# Nanobody mutations against a Caballeronia sterol carrier protein

The target is a sterol carrier protein from an unclassified Caballeronia, possibly a single domain of it.

Target sequence: MTQTPPDHAPIPARAWFQRFAGHLEQDDDFRAHGRWLTARIAYRCDQQTVVMQIDRGIVLDVVEGYSESDYLISGTREQWNVLFEAGWGLVRLYRTGTLTVRADPVRLMQNWKALFFITEAMRHFSGHA

Starting nanobody, numbered sequentially along the chain: QVQLQESGGGLVQPGGSLRLSCAASGSDYILDIMGWYRQAPGKQRELVAAIIAGGDTGYADSVKGRFTISRDNAKNTVYLQMNSLKPEDTAVYYCTAIDFLRHRRYWGQGTQVTVSS

In silico complex, binder last:
């Protein structure tokens, strides 16, 4: 039987992402590289999804449940724990197949730095450097 | 250091075809995403097509159905097959590639494509 993650677990807890949104908007690297980003980013862990809706670098909304998105980053709880507990960066997780990233390559070519810095901010917000 | 070298540009009549190639040298690793931009005189540079190492492709609306991007990961080379060419496709075409791990974007020198009678 699938278990709901603890309330403070980073993914896919909506409350965690709502707090993270405030942190992200004040992150200097994201402000420098993500101020033009308009995108819906879905974060999926097992069967649960949270979508972060960003308009020109500002997080407008955090929604539970899957909806149409520009980027889908997905994995199992164990795979996500490699980011949140072991502190691996997104590039390593992507290249090893530990997390799956699905996106239109045109959008990825345009916005890759912003996506990288969002994930780095997630690591820092969770207590990893 | 990674260098990108384009080839295959030239003069072609409307309706014709060209195949562009771009070889990456100075890299012993697969570049995460490769693609093509183009710039016509007096216009801003625009993205044409992109392909990731895993093979997924994307295209600008203006070229969908006419252009096909592909890559050979063993050669670190990206190709752009351009069919049904129109005068508005006239531009300098620039190869670009991104190394996610090293946080670097690379650009080629460009190759001229001219579609004219």
């Amino acid at each position: 039987m699938t278990q709901t993650p603890p309330d403070h677990a980073p993914i896919p807890a909506r409350a965690w992402f709502q707090r993270f949104a405030g942190h992200l908007e004040q992150d200097d690297d994201f402000r420098a590289h993500g101020r033009w980003l308009t995108a819906r980013i879905a974060y999926r862990c097992d069967q649960q999804t949270v979508v972060m809706q960003i308009d020109r670098g500002i997080v407008l909304d955090v929604v539970e449940g899957y909806s149409e998105s520009d980027y889908l980053i997905s994995g199992t709880r164990e795979q996500w724990n490699v980011l949140f507990e072991a502190g691996w960066g997104l590039v390593r997780l992507y290249r090893t197949g530990t997390l799956t990233v699905r996106a239109d390559p045109v959008r990825l070519m345009q916005n890759w730095k912003a996506l990288f810095f969002i994930t780095e901010a997630m690591r820092h917000f969770s207590g990893h450097a | 250091q990674v260098q990108l070298q384009e080839s295959g540009g030239g003069l072609v009549q409307p309706g014709g075809s060209l195949r562009l190639s771009c070889a990456a040298s100075g890299s012993d690793y697969i570049l995460d995403i490769m693609g093509w931009y183009r710039q016509a005189p007096g216009k801003q540079r625009e993205l044409v097509a992109a392909i990731i190492a895993g093979g997924d492709t994307g295209y600008a609306d203006s070229v969908k159905g006419r252009f096909t991007i592909s890559r050979d990961n063993a050669k670190n080379t990206v190709y752009l097959q351009m069919n049904s060419l129109k005068p508005e496709d006239t531009a300098v075409y620039y190869c670009t590639a991104i190394d996610f791990l090293r946080h670097r974007r690379y650009w080629g020198q460009g190759t001229q494509v001219t579609v004219s009678s």

All structures and binding outcomes here are computed predictions, and none has been measured.

## Round 1: D32S, I52M and G58R

In silico, the affinity of the D32S, I52M and G58R variant declines sharply relative to the starting design, which remains the running best. Originally, binder Asp32 in CDR1 forms a salt bridge with target Arg95. In CDR2, Ile52 rests on target Pro105, and Gly58 grazes target Asp104, Pro105 and Val106. The variant has no reliable docked structure. Loss of the bridging charge and crowding at position 58 are plausible causes, but they cannot be separated.

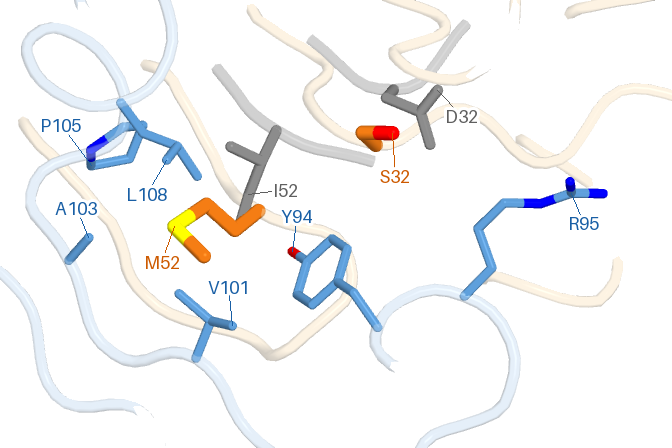
I52M and D32S near target Tyr94, Arg95 and Pro105, with old side chains gray, new ones orange and target residues blue. These views use one predicted model apiece and draw its polar contacts as dashes; the text counts only contacts that most of the models share.

## Round 2: I33L

Once I33L is introduced, the nanobody is predicted to bind neither more tightly nor more weakly, so the mutation is not kept. Leucine lies against the same nonpolar target residues as isoleucine: Pro105, Leu108 and Met109. Binder framework residue Tyr37 also reaches target Met109. The patch appears to accept either isomer.

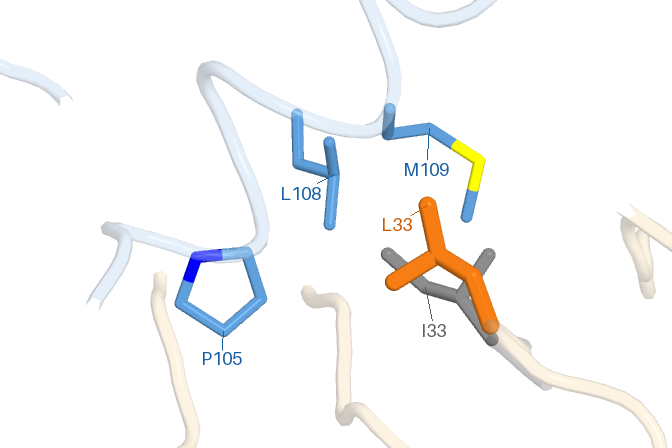
I33L beside target Pro105, Leu108 and Met109.

## Round 3: G35P, I98T and R105Y

This round combines G35P, I98T and R105Y. They greatly hurt predicted binding and are discarded. Binder Ile98 in CDR3 sits against target Met109 and Trp112, whereas the smaller, polar threonine only brushes Met109. Binder Arg105 hydrogen-bonds to the target Met109 backbone, and tyrosine trades that bond for a glancing contact with target Trp112. Binder position 35 still skims target Met109, although proline may strain the nanobody backbone.

Elsewhere, binder Tyr29, Ile52 and Ala53 gain contacts while Leu47 and Ala50 lose some, suggesting a shifted and poorer fit.

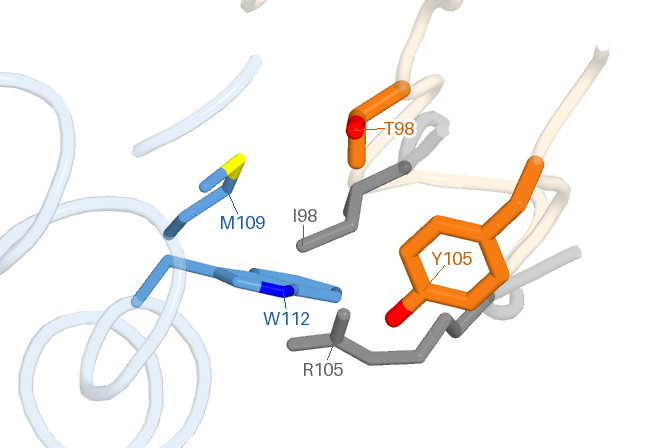
I98T and R105Y beside target Met109 and Trp112.

## Round 4: D32S, I33K and Y59F

The computed affinity of the D32S, I33K and Y59F variant falls far below that of the running best, which stands. No dependable complex emerges, so any explanation rests on the old contacts. Serine removes the charge paired with target Arg95, and lysine brings a charge to the nonpolar target patch of Pro105, Leu108 and Met109. Binder Tyr59 only grazes target Val106, making it a less likely cause.

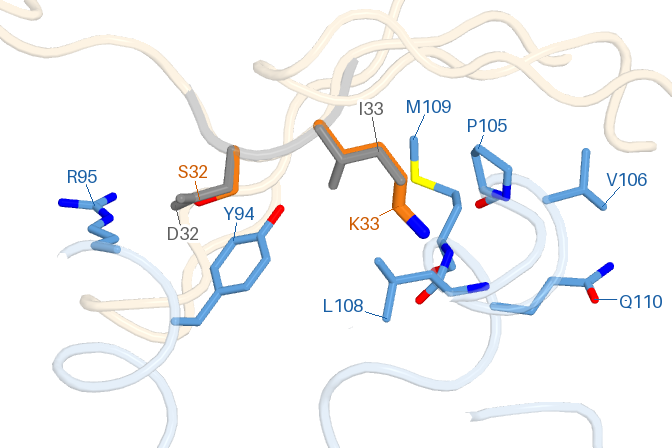
I33K and D32S laid onto the earlier design's pose, near target Arg95, Pro105, Leu108 and Met109.

## Round 5: T57R

With T57R in place, the nanobody is expected to bind about as well as before, and the mutation is dropped. Threonine and arginine both make only marginal contact with target Pro105, so the added length and charge apparently find no partner.

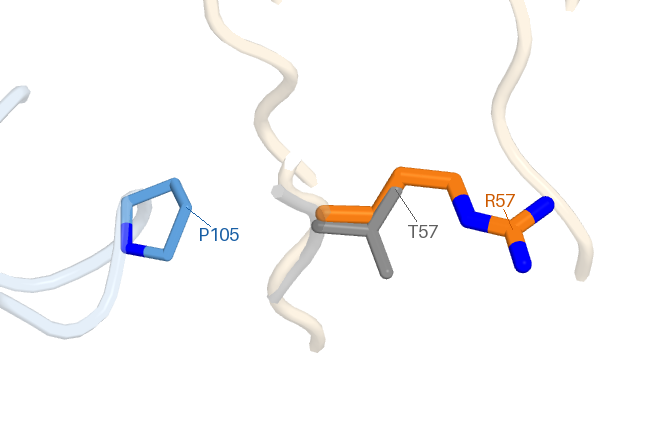
T57R beside target Pro105.

## Round 6: D32G

Here the mutation is D32G. It hurts modelled binding and is rejected. Glycine makes no lasting target contact, so the salt bridge from position 32 to target Arg95 disappears. Binder Asp99 also loses its bridge to that arginine, and binder Ala50 parts from target Val106. This isolated change shows that Asp32 matters in the model, probably through charge pairing that also steadies neighbouring contacts.

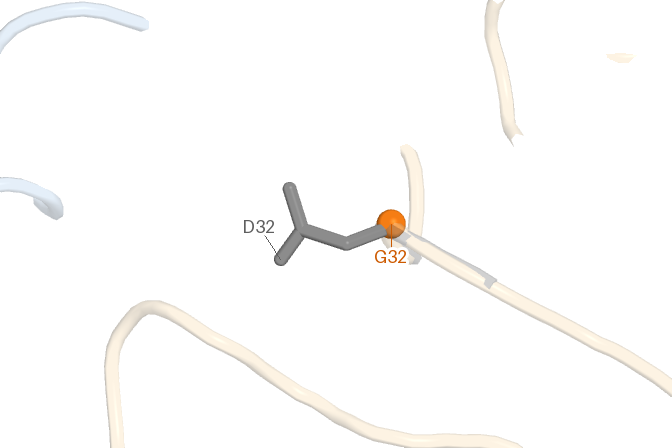
D32G, with the old binder laid onto the new pose and no target residue close enough to draw.

## Round 7: D56R, G58S and F100L

In silico, the D56R, G58S and F100L variant is on par with the running best and does not replace it. Both CDR2 positions go from marginal to definite contact. Binder Arg56 hydrogen-bonds to the target Ala103 backbone and leans on target Pro105. Binder Ser58 hydrogen-bonds to target Asp104 and to the backbone of target Val106, which it also rests against.

Binder Leu100 keeps phenylalanine's contacts with target Val91, Tyr94 and Trp112 but loses Leu108. Gains in CDR2 may offset a loss in CDR3, or each effect may be small.

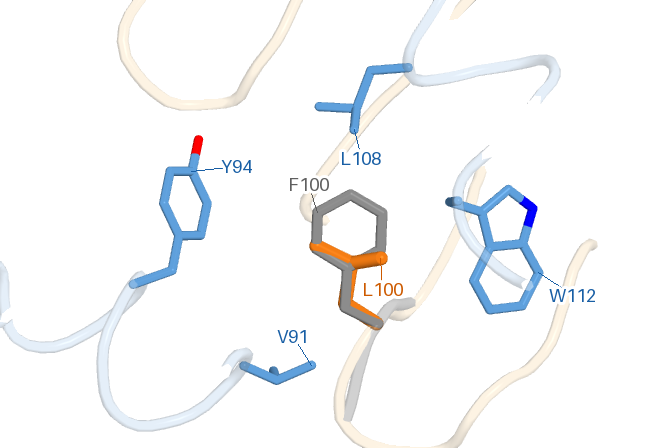
F100L among target Val91, Tyr94, Leu108 and Trp112.

## Round 8: I51M, D56G and G58L

Once I51M, D56G and G58L are introduced, the nanobody becomes a much weaker predicted binder, and none is retained. The original residues all lightly touch target Pro105, and binder Gly58 also borders target Asp104 and Val106. The variant cannot be placed reliably. As in round 1, a bulky residue at position 58 may crowd this target loop where serine fits, though the other mutations could also distort CDR2.

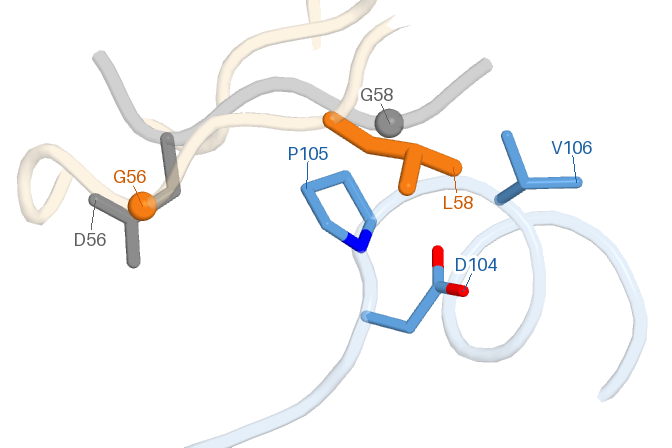
G58L and D56G beside target Asp104, Pro105 and Val106.

## Round 9: L101F

This round tests L101F. It leaves predicted binding essentially unchanged and is not adopted. Phenylalanine contacts target Val91 just as leucine does, and binder Arg105 additionally settles against target Met109. The larger ring seems to offer little that leucine does not already supply.

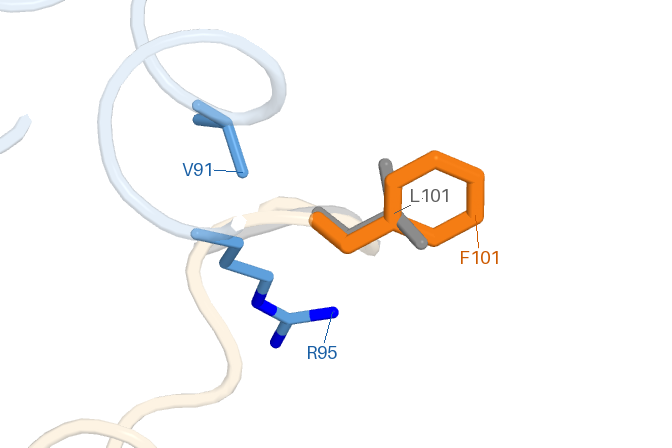
L101F beside target Val91 and Arg95.

## Round 10: Y59V

The modelled affinity of the Y59V variant roughly matches the running best, which is still the starting design. Both side chains only skim target Val106, consistent with a peripheral position that does not need an aromatic ring.

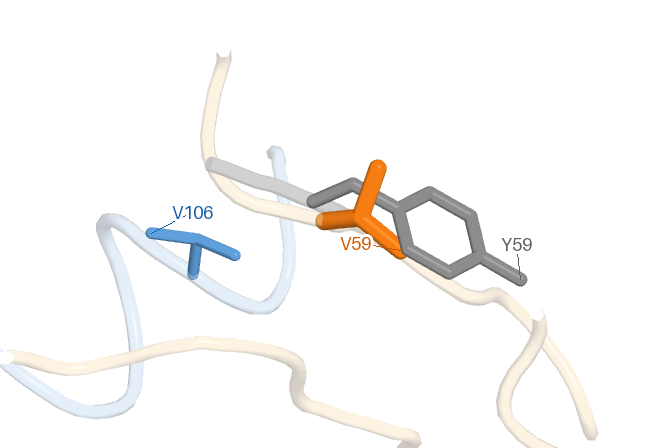
Y59V beside target Val106.

## Round 11: I33L, G54R and R105Q

With I33L, G54R and R105Q introduced, the nanobody becomes a tighter predicted binder, and all three carry forward in the new running best. Binder Gln105 hydrogen-bonds to target Trp112, replacing arginine's bond to the target Met109 backbone. Binder Arg54 brushes target Tyr94, where glycine has no stable contact. Binder Leu33 holds target Leu108 and Met109 but releases Pro105, and binder Tyr37 again meets target Met109.

I33L alone is neutral in round 2, despite the same Tyr37 contact. The gain therefore probably involves R105Q, G54R or the combination.

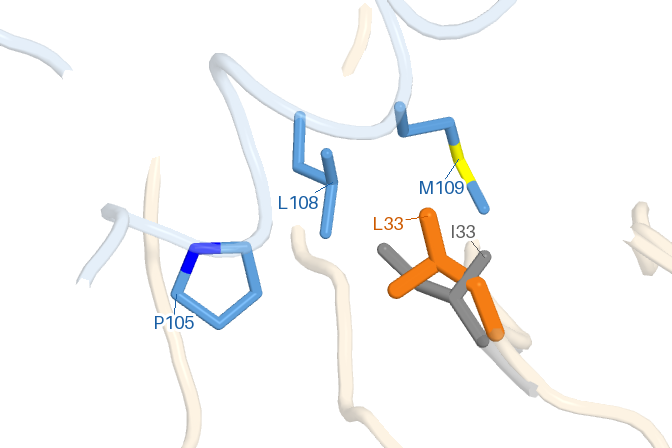
I33L beside target Pro105, Leu108 and Met109.

## Round 12: H103G

The next mutation is H103G. It helps predicted binding and joins the running best. Binder His103 lies against target Phe116, whereas glycine only grazes target Trp112 and Phe116. Meanwhile, binder Phe100 gains contact with target Leu115, and binder Ala50 loses target Val106. Removing the histidine side chain, or adding glycine's backbone freedom, may let CDR3 seat Phe100 more fully on the hydrophobic helical surface. A residue that touches the target can thus still be worth trimming.

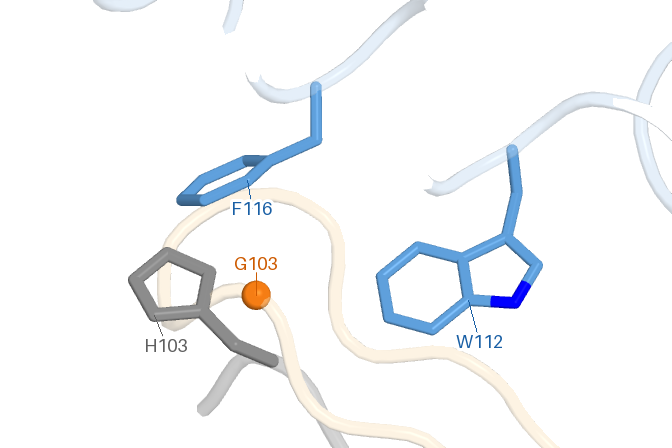
H103G beside target Trp112 and Phe116.

## Round 13: D32E, L33P and F100L

In silico, the D32E, L33P and F100L variant loses affinity relative to the running best and is set aside. Binder Glu32 keeps the negative charge, but the longer side chain hydrogen-bonds to and rests on target Tyr94 instead of pairing with Arg95. Binder Asp99 and Leu101 lose target Arg95 too.

Binder Leu100 retains target Val91 and Trp112 but gives up Leu108, Leu115 and Phe116. Binder Pro33 preserves leucine's contacts, while binder Leu47 leaves target Met109 and binder Asp56 gains target Pro105. The broken salt bridges and reduced hydrophobic coverage are both plausible causes.

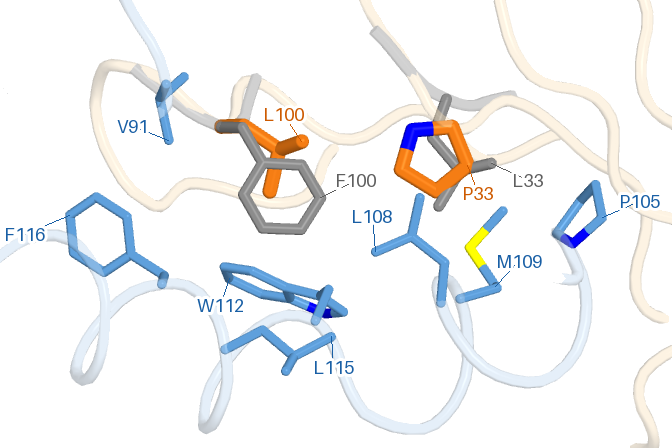
F100L and L33P among target Val91, Leu108, Met109, Trp112, Leu115 and Phe116.

## Round 14: Y29S, G58N and I98V

Once Y29S, G58N and I98V are introduced, predicted binding is neither tighter nor weaker, and the running best stands. Binder Ser29 hydrogen-bonds to target Arg95, which tyrosine only brushes. Binder Asn58 hydrogen-bonds to target Asp104 and fits against it and Val106, closer than glycine does. Binder Leu33 and Ala50 regain target Pro105 and Val106, respectively. However, the shorter Val98 of the binder keeps target Trp112 and loses Met109, which may cancel these gains.

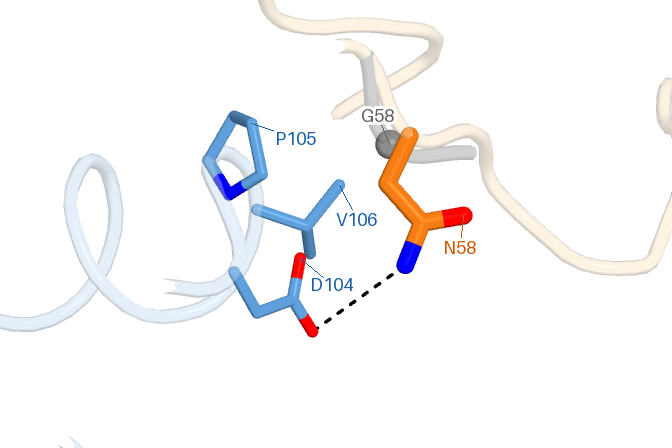
G58N beside target Asp104, Pro105 and Val106.

## Round 15: D56S, G58N and I98V

This round pairs D56S with G58N and I98V. Together they make no appreciable difference to predicted binding and are not kept. Binder Asn58 again hydrogen-bonds to target Asp104 and lies along that loop, while binder Val98 again loses target Met109. Binder position 56 stays marginal as serine. Binder Leu33, Ala50 and Ile52 add contacts, but a closer fit around the target loop again brings no net benefit.

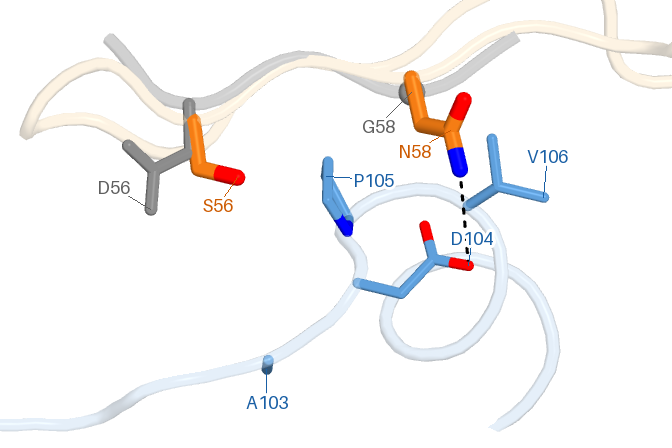
G58N and D56S beside target Ala103, Asp104, Pro105 and Val106.

## Round 16: Y29S, D56S and T57S

The computed affinity of the Y29S, D56S and T57S variant is level with the running best, which is retained. In place of light contacts, binder Ser29 hydrogen-bonds to target Arg95 and binder Ser56 to the target Ala103 backbone. Binder position 57 still just skims target Pro105. Such peripheral hydrogen bonds may gain little because they replace comparable bonds to water.

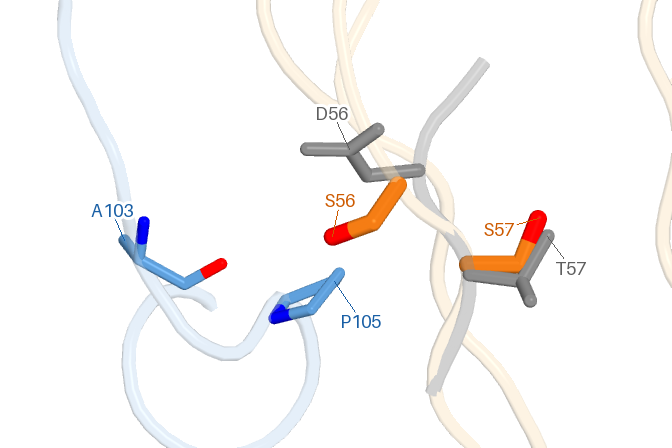
D56S and T57S beside target Ala103 and Pro105.

## Round 17: L33T, G35T and Q105K

With L33T, G35T and Q105K in place, the nanobody is predicted to bind far more weakly, and the variant is discarded. No trustworthy pose is available, so the causes remain conjecture. Threonine at binder position 33 offers less nonpolar surface to target Leu108 and Met109, and at position 35 it adds bulk close to target Met109. Lysine may fail to reproduce the hydrogen bond and packing between binder Gln105 and target Trp112.

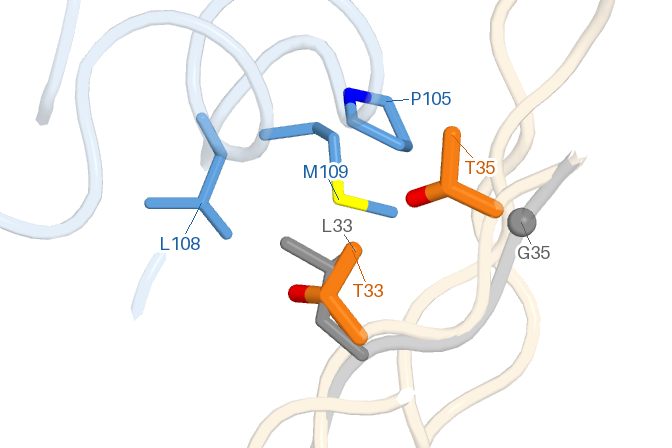
L33T and G35T laid onto the earlier design's pose, beside target Pro105, Leu108 and Met109.

## Final design: I33L, G54R, H103G and R105Q

The best design overall comes from round 12 and carries I33L, G54R, H103G and R105Q. Its predicted binding is far better than that of the starting nanobody, and its interface is modelled with confidence.

Final sequence: QVQLQESGGGLVQPGGSLRLSCAASGSDYILDLMGWYRQAPGKQRELVAAIIARGDTGYADSVKGRFTISRDNAKNTVYLQMNSLKPEDTAVYYCTAIDFLRGRQYWGQGTQVTVSS

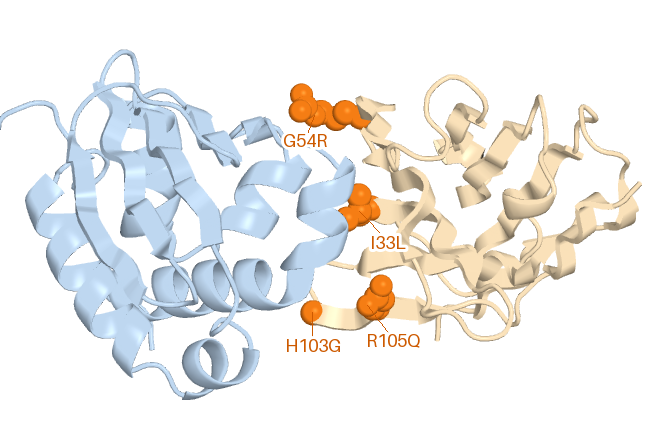
The whole final complex, with the target pale blue, the binder pale orange and side chains that differ from the start as orange spheres.

## What the target wants from a binder

The predictions favor hydrophobic coverage of the target's helical surface around Met109 and Trp112. Binder Leu33, Tyr37, Leu47, Ala50, Thr96 and Ile98 surround target Met109, while binder Ala50 and Ile52 cover target Pro105. A large aromatic residue suits binder position 100, where phenylalanine spans target Val91, Leu108, Trp112, Leu115 and Phe116. Glycine is preferred to histidine at binder position 103. Glutamine at binder position 105 supplies a hydrogen bond to target Trp112, although its benefit is not isolated from that of binder Arg54.

They also favor short acidic side chains, binder Asp32 and Asp99, opposite target Arg95. Every variant that replaces Asp32 fares worse, even the one with glutamate.

Substitutions at binder positions 29, 57 and 101, and valine at 59, are tolerated without predicted gain, as are extra peripheral hydrogen bonds. The changes to avoid, on evidence from combined mutations only, are polar or charged residues at binder position 33, threonine at 98, replacement of Gly35, and bulky residues at 58, where glycine, serine and asparagine all fit.